Target, a DUF3806 domain-containing protein from Dermacoccaceae: MSDNDIRIQPLDRAAHRALTGWIADAERAGIDIDDASSMEKAYEDYFTSVQETPAAERTDPTQVLTMIGIAMGEHVQRRTEVSWRVATDADGPDLALVGADETGVFFPVDPVADNWNAGQRGWLAEFTEQVVASLGAPPA

Starting binder, a 114-residue nanobody, numbered sequentially along its chain: DVQLQESGGGLVQAGGSLRLSCAASGSISSFFDLGWWRQAPGKEREFVARILFSRPTTLADSVKGRFTISIDSAENTLALQMNRLKPEDTAVYYCFAYRRREYWGQGTQVTVSS

Folding the sequences together gives this model.
């Protein structure tokens, strides 16, 4: 319909497989999903490796940024009451976290890609903790 | 493409109140990050208030206790209630929304006279 509309649906089988695949990839890459500092380290190490690569030899970062974004999203999901959903807007369907009563749609890859494109470092762990703190009672 | 339009600005005496509203062309409650920023003449745009996931708010230190940010789902608006206004609150106030990309309103002028 309008590009202002967003449709939220439960994970279907394909979306669930995609989600678990990204989580598995993150774990194989050495990310501890329960540790926001581990995710930041993975982002920082990748950022450094790309900076040390000549510009003409750099590859598309999309796969790595997606993996890190999904890992961060899974971290948030494990610590809060948000749920994984498929959210569809004018750009198509994507994995998203949705707040209680289906309010607030968060695409966890987007902030990773945005910060990457802006050349930003040192943000990921703090951002993750801010999102967790905003969504519920902090851990005891 | 999401359109944001602010309203409710104007001239008010110090100590008074104003309520700003931001109308969105899409569902306001679907945005992950909603907020208000302001810019006084000759200054950088600065953060005022935000809501993440329609949940408890973050406010700039300079407005804590005086301003309240909220979502009105029935009207599909983001609101900023501004109480005990001071001359230093004088600025253009911008509505901000983020889902996949940033969206900004065109701004509404708030002028607080002494």
């Amino acid at each position: 319909m309008s590009d202002n509309d967003i449709r939220i649906q439960p994970l279907d089988r394909a979306a669930h497989r995609a989600l678990t695949g990204w989580i598995a990839d993150a774990e194989r890459a050495g990310i501890d999903i329960d540790d926001a500092s581990s995710m930041e380290k993975a982002y920082e190490d990748y950022f450094t490796s790309v900076q040390e690569t000549p510009a003409a030899e750099r590859t598309d970062p999309t796969q790595v940024l997606t993996m890190i974004g999904i890992a961060m999203g899974e971290h948030v999901q494990r610590r809060t009451e948000v749920s994984w959903r498929v959210a569809t807007d004018a750009d198509g369907p994507d994995l998203a976290l949705v707040g209680a009563d289906e309010t607030g749609v968060f695409f966890p890859v987007d902030p990773v890609a945005d910060n990457w494109n802006a050349g930003q470092r040192g943000w990921l762990a703090e951002f993750t903790e801010q999102v967790v703190a905003s969504l519920g009672a902090p851990p005891a | 493409d999401v359109q944001l339009q602010e309203s409710g600005g104007g001239l008010v005496q110090a100590g008074g109140s104003l309520r700003l509203s931001c109308a969105a062309s899409g569902s306001i409650s679907s945005f992950f990050d909603l907020g208000w920023w302001r810019q006084a003449p000759g200054k950088e745009r600065e953060f005022v208030a935000r809501i993440l996931f329609s949940r408890p708010t973050t406010l700039a230190d300079s407005v804590k206790g005086r301003f309240t940010i909220s979502i009105d789902s029935a009207e599909n608006t983001l609101a900023l209630q501004m109480n005990r206004l001071k001359p230093e609150d004088t600025a253009v106030y911008y509505c901000f929304a983020y889902r996949r990309r940033e969206y900004w309103g065109q701004g509404t002028q708030v002028t607080v006279s002494s």

The site on the target comprised a strand running from T103 to F106, a helix bearing F127, V131, S134 and L135, an acidic patch around D89, D94 and D110, and N4 and I6 near the N-terminus. The binder's CDR1 paired with the strand, its CDR2 placed F53 among hydrophobic side chains between strand and helix, and its CDR3 brought R100 to the acidic patch. Nothing here was measured: the structures were predicted, and every effect reflects a computed score for the interface. Each step was compared with the incumbent, the best design up to that point.

The first step combined S29I and S30T in CDR1 and was computed to be favorable. Both residues kept their backbone hydrogen bonds to the target's G104 and V105, while I29 added packing against the target's T103, and T30 against its I6. Beta-branched residues suit an extended backbone and offer more nonpolar surface than serine, which may explain the gain, although the two contributions could not be separated. This variant became the incumbent.

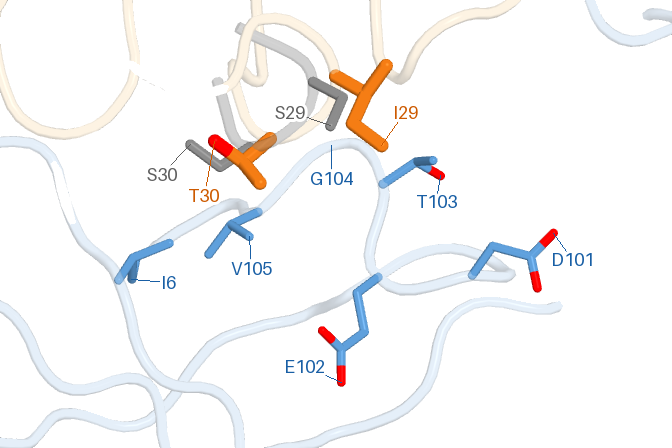
S29I and S30T near the target's I6, T103, G104 and V105, with old side chains in gray, new ones in orange and target residues in blue. These views use one predicted model apiece and draw its polar contacts as dashes; the text follows the consensus of the predictions, so the two can differ.

Pairing the reversion I29S with P56S in CDR2 was essentially neutral by the score. S29 kept the backbone bond to the target's G104 but lost the packing on T103, while S56 settled against the target's S134, where proline had only grazed the C-terminal tail. The binder's R100 also lost one salt bridge. Gains and losses may have cancelled, and the incumbent stood.

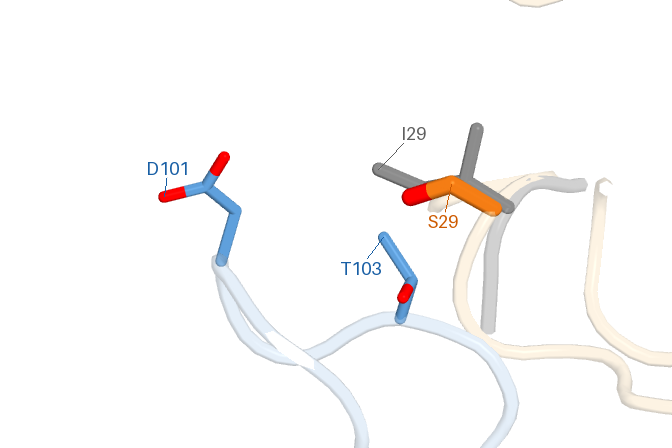
I29S beside the target's D101 and T103.

L52F in CDR2, made with R99K in CDR3, was far inferior by the score. The model could no longer place the binder reliably, so the new contacts were unknown. L52 had rested on the target's S134, where a rigid ring may fit poorly. R99 had lain loosely near the target's N4, I6 and F107, and lysine preserves its charge but not its flat guanidinium group. Either edit could have been responsible.

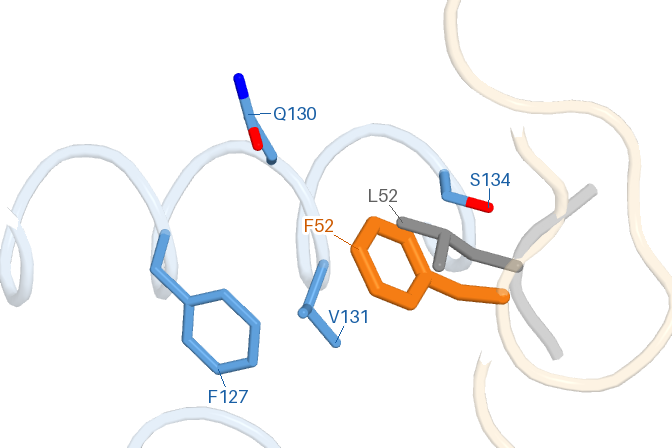
L52F beside the target's F127, Q130, V131 and S134.

The CDR3 edits Y98L and R99Y were computed to be strongly unfavorable and gave no dependable pose. Leucine could not reproduce the hydrogen bond from Y98 to the target's D114, and tyrosine at 99 removed a positive charge facing an acidic target. Both were plausible costs.

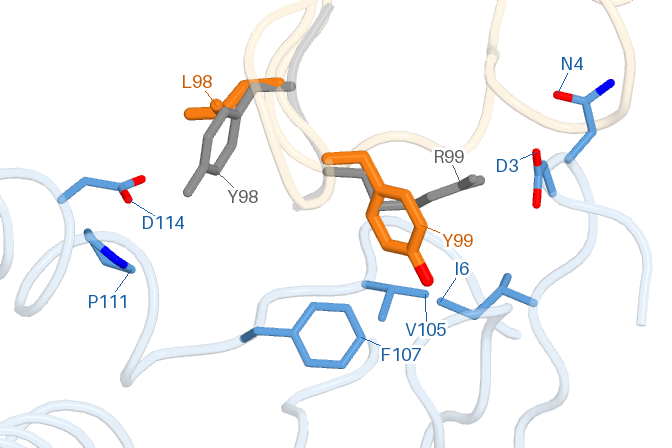
Y98L and R99Y laid onto the earlier design's pose, near the target's N4, I6, F107 and D114.

When F31H in CDR1 accompanied R99S, the result was much inferior by the score, and the binder's position was again uncertain. F31 had only brushed the target's G104, so direct contacts explained little. The ring may have supported the loop itself, or the loss of the long arginine may have dominated.

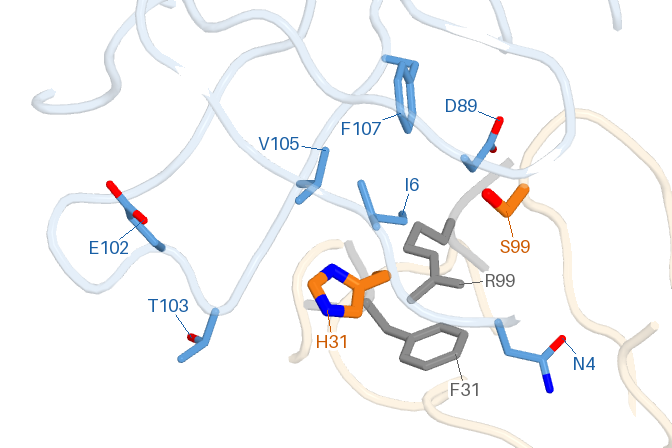
F31H and R99S near the target's N4, I6, T103, V105 and F107.

The next step introduced T30N, F31L, L52G and Y98I, a set computed to be highly unfavorable. No trustworthy complex emerged, even with R99 intact. The edits replaced side chains that had packed on the target's I6 (T30) and S134 (L52) or bonded to its D114 (Y98), and glycine may have loosened CDR2. With all three loops altered, no single cause could be assigned.

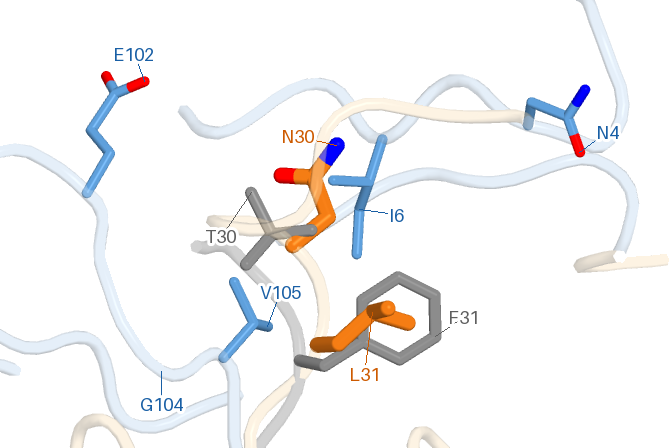
T30N and F31L laid onto the earlier design's pose, near the target's N4, I6, G104 and V105.

S54I in CDR2 together with R99F proved far inferior by the score, leaving the pose unresolved. S54 had made a backbone hydrogen bond to the target's terminal A140, and a bulky, branched residue might have strained this part of the loop. Phenylalanine at 99, like tyrosine before it, exchanged a flexible cation for a neutral ring.

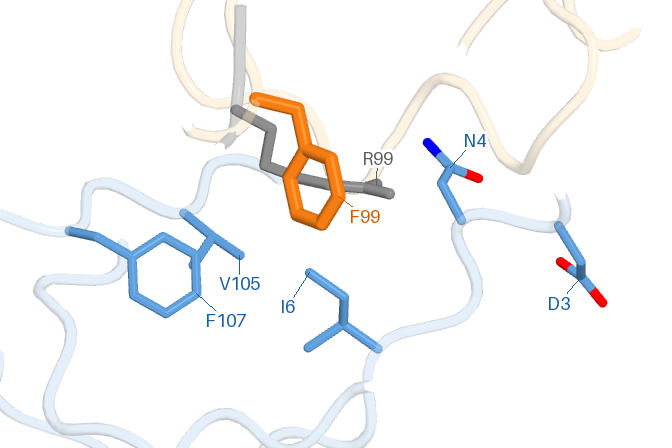
R99F near the target's D3, N4, I6, V105 and F107.

The combination of L52I and R99S was computed to be unfavorable, though less severely. It too lacked a reliable pose. Isoleucine kept the size and hydrophobicity of the leucine facing the target's S134, which cast more suspicion on the shortening of R99, although the altered branching could also have mattered.

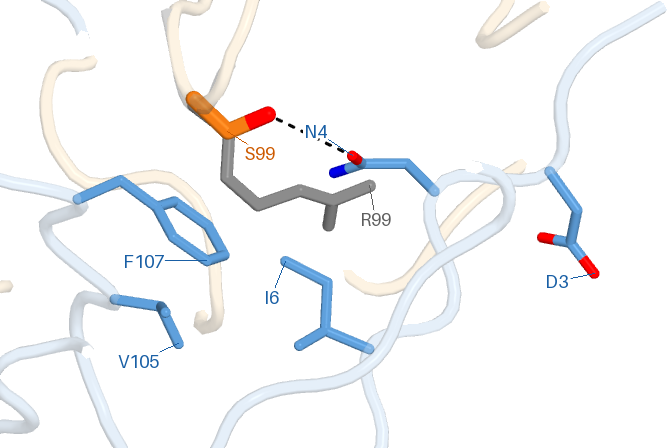
R99S near the target's D3, N4, I6, V105 and F107.

With P56K and R99K, the design was inferior by a wide margin on the score and could not be placed with confidence. Neither original residue had made more than glancing contact, P56 with the target's tail and R99 with the region around its I6. Yet every replacement of R99 had now coincided with a lost pose. Arginine itself, beyond its charge, therefore seemed important, an inference limited by the presence of a second edit in each case.

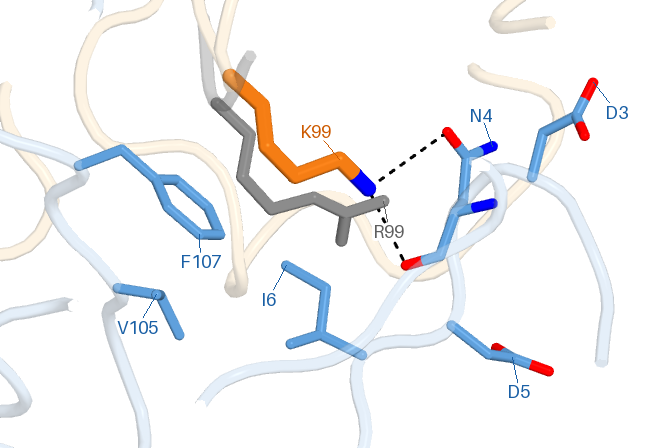
R99K near the target's D3, N4, D5, I6, V105 and F107.

A step comprising D33E in CDR1, S54A and P56A in CDR2, and E102D in CDR3 was computed to be strongly favorable. A54 packed on the target's T103 in place of the former backbone bond to A140, and A56 packed on the helix at S134 and L135. The binder's L52 lost its packing on the target's S134, and F53 its packing on V131. The small methyl groups may have let CDR2 settle between strand and helix. Neither acidic position touched the target steadily, before or after, but indirect effects remained possible. All four edits passed into the new incumbent.

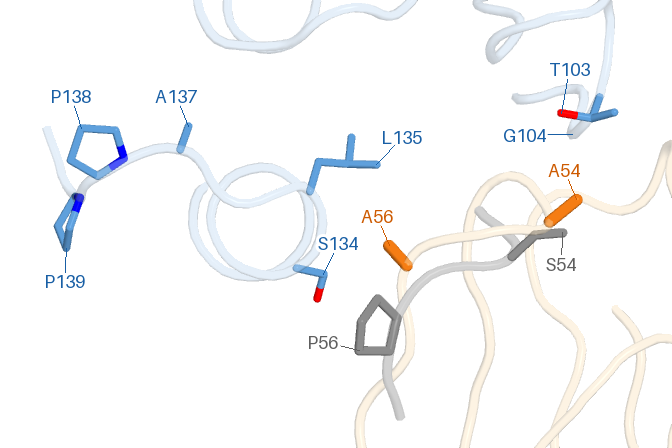
S54A and P56A near the target's T103, S134, L135 and P138.

R55N in CDR2 with Y98A in CDR3 was greatly inferior by the score. The original residues had by now only light contacts, R55 with the target's E81 and L135 and Y98 with its D110 and D114, and neither replacement made a steady one. The binder's R100 also lost its salt bridge to the target's D89. The tyrosine may have helped to position CDR3, since the direct losses seemed small for so large an effect.

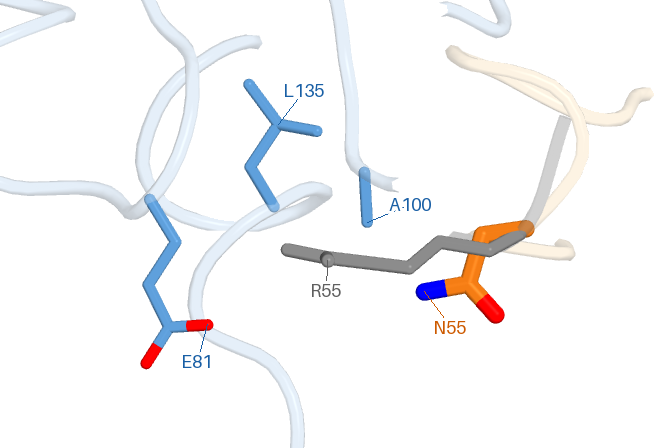
R55N near the target's E81, A100 and L135.

The pair F31I and F53W was computed to be unfavorable. F53 had occupied a pocket lined by the target's V82, L97, V98, G104, F106 and L135. Tryptophan kept these contacts, reached G99 and added a hydrogen bond to S134, while I31, like F31, scarcely met the target. The contacts did not explain the decline; crowding by the indole or poorer support within CDR1 might have.

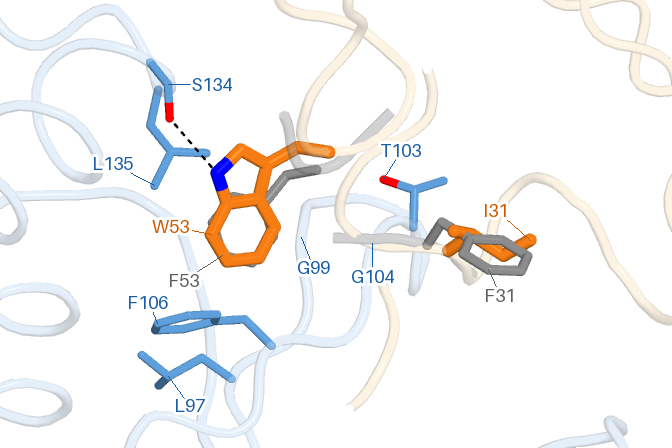
F31I and F53W near the target's L97, G99, G104, F106, S134 and L135.

Introducing F53M with A56E gave a design far inferior by the score. Methionine still touched the target's G104, F106 and L135, but lost V82, L97, V98 and the backbone bond to T103, suggesting that a flexible chain filled the pocket less well than a ring. E56 formed a hydrogen bond to the target's S134 but gave up L135 and brought negative charge to an already acidic protein. The binder's A54 and R100 also lost contacts, with the target's T103 and D89 respectively.

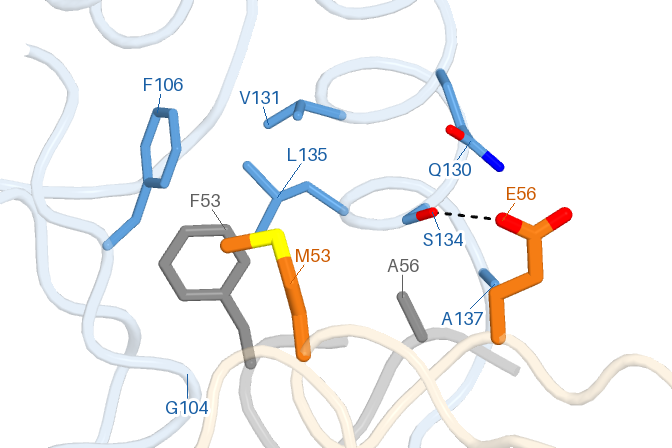
F53M and A56E near the target's G104, F106, V131, S134 and L135.

T30S and R55S together were superior by the score and were carried forward. S30 kept the backbone bond to the target's V105 while giving up the packing on I6, and S55 lightly touched its L135, as arginine had. No new contact at either position accounted for the gain. Evidently neither larger side chain was essential, which pointed tentatively to Y98A as the costlier partner of R55N.

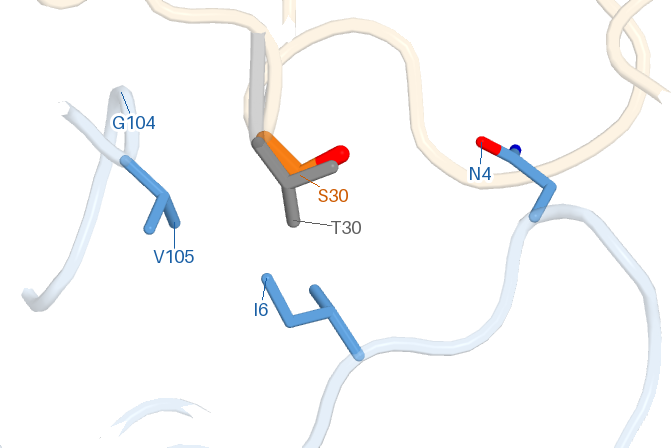
T30S near the target's N4, I6, G104 and V105.

S30F in CDR1 with R100S in CDR3 was computed to be unfavorable. F30 gained packing on the target's I6, I8 and V105. R100, however, had formed salt bridges with the target's D89, D94 and D110 and lain against F107, whereas serine retained only a hydrogen bond to D110. Leaving that acidic cluster without a countercharge probably outweighed any benefit of the new ring.

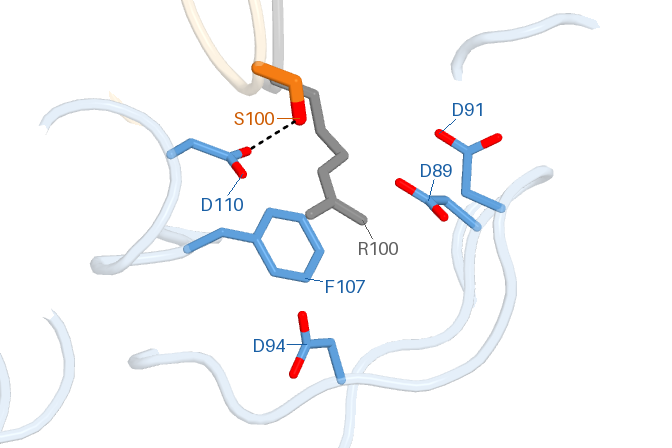
R100S near the target's D89, D91, D94, F107 and D110.

The CDR1 edits S30T and F32A yielded a variant inferior by the score. T30 regained its contact with the target's I6, and A32 still touched F106, but the binder's F53 lost the target's L97, and A56 lost S134. Because threonine at 30 had been tolerated in earlier incumbents, the missing ring at 32 was the likelier cause, perhaps because it had buttressed CDR2.

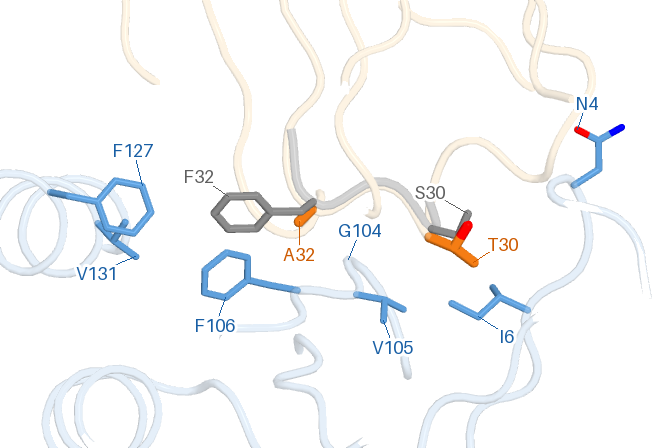
S30T and F32A near the target's I6, V105, F106, F127 and V131.

F31R combined with L52A was computed to be very unfavorable. The binder adopted a different pose, with R31 against the target's I6 and A52 against its F127. Both original residues had touched the target only lightly, F31 at the strand and L52 at the helix, so their bulk may have served mainly to shape the loops.

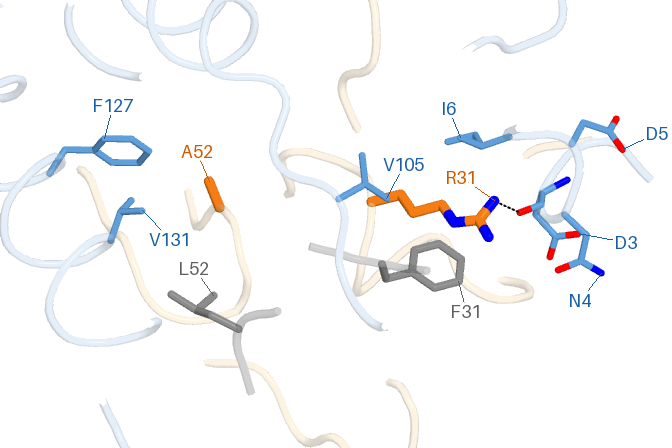
F31R and L52A near the target's N4, I6, V105, F127 and V131.

The best design overall was the incumbent established by T30S and R55S. It differed from the start by S29I, D33E, S54A, R55S, P56A and E102D, was far superior to it by the score, and had a confidently predicted interface.

Final sequence: DVQLQESGGGLVQAGGSLRLSCAASGSIISFFELGWWRQAPGKEREFVARILFASATTLADSVKGRFTISIDSAENTLALQMNRLKPEDTAVYYCFAYRRRDYWGQGTQVTVSS

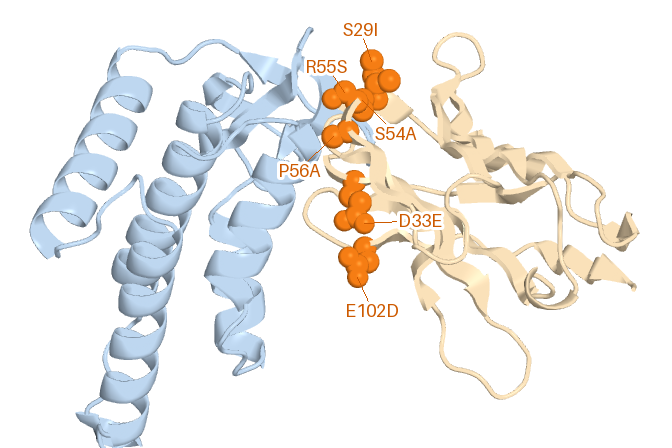
The final complex, with the target in pale blue, the binder in pale orange and the side chains that differ from the start as orange spheres.

Taken together, the predictions favored a binder anchored in three places. The first was backbone pairing of positions 29 and 30 with the target's G104 and V105, for which serine sufficed at 30 and isoleucine at 29 added packing on T103. The second was phenylalanine at 53 in the hydrophobic pocket, accompanied by F32 against the target's F106 and small residues at 54 to 56. The third was a pair of arginines, R100 bridging the target's D89, D94 and D110, and R99 packing on its I6 and bonding to the backbone of N4.

With the caveat that edits were always made in combination, the predictions disfavored replacing either arginine, exchanging F53 for tryptophan or methionine, trimming F32, and placing a bulky residue at 54 or a long charged one at 56. They also favored retaining the binder's F31, L52 and Y98, which touched the target little but were never replaced without an accompanying decline.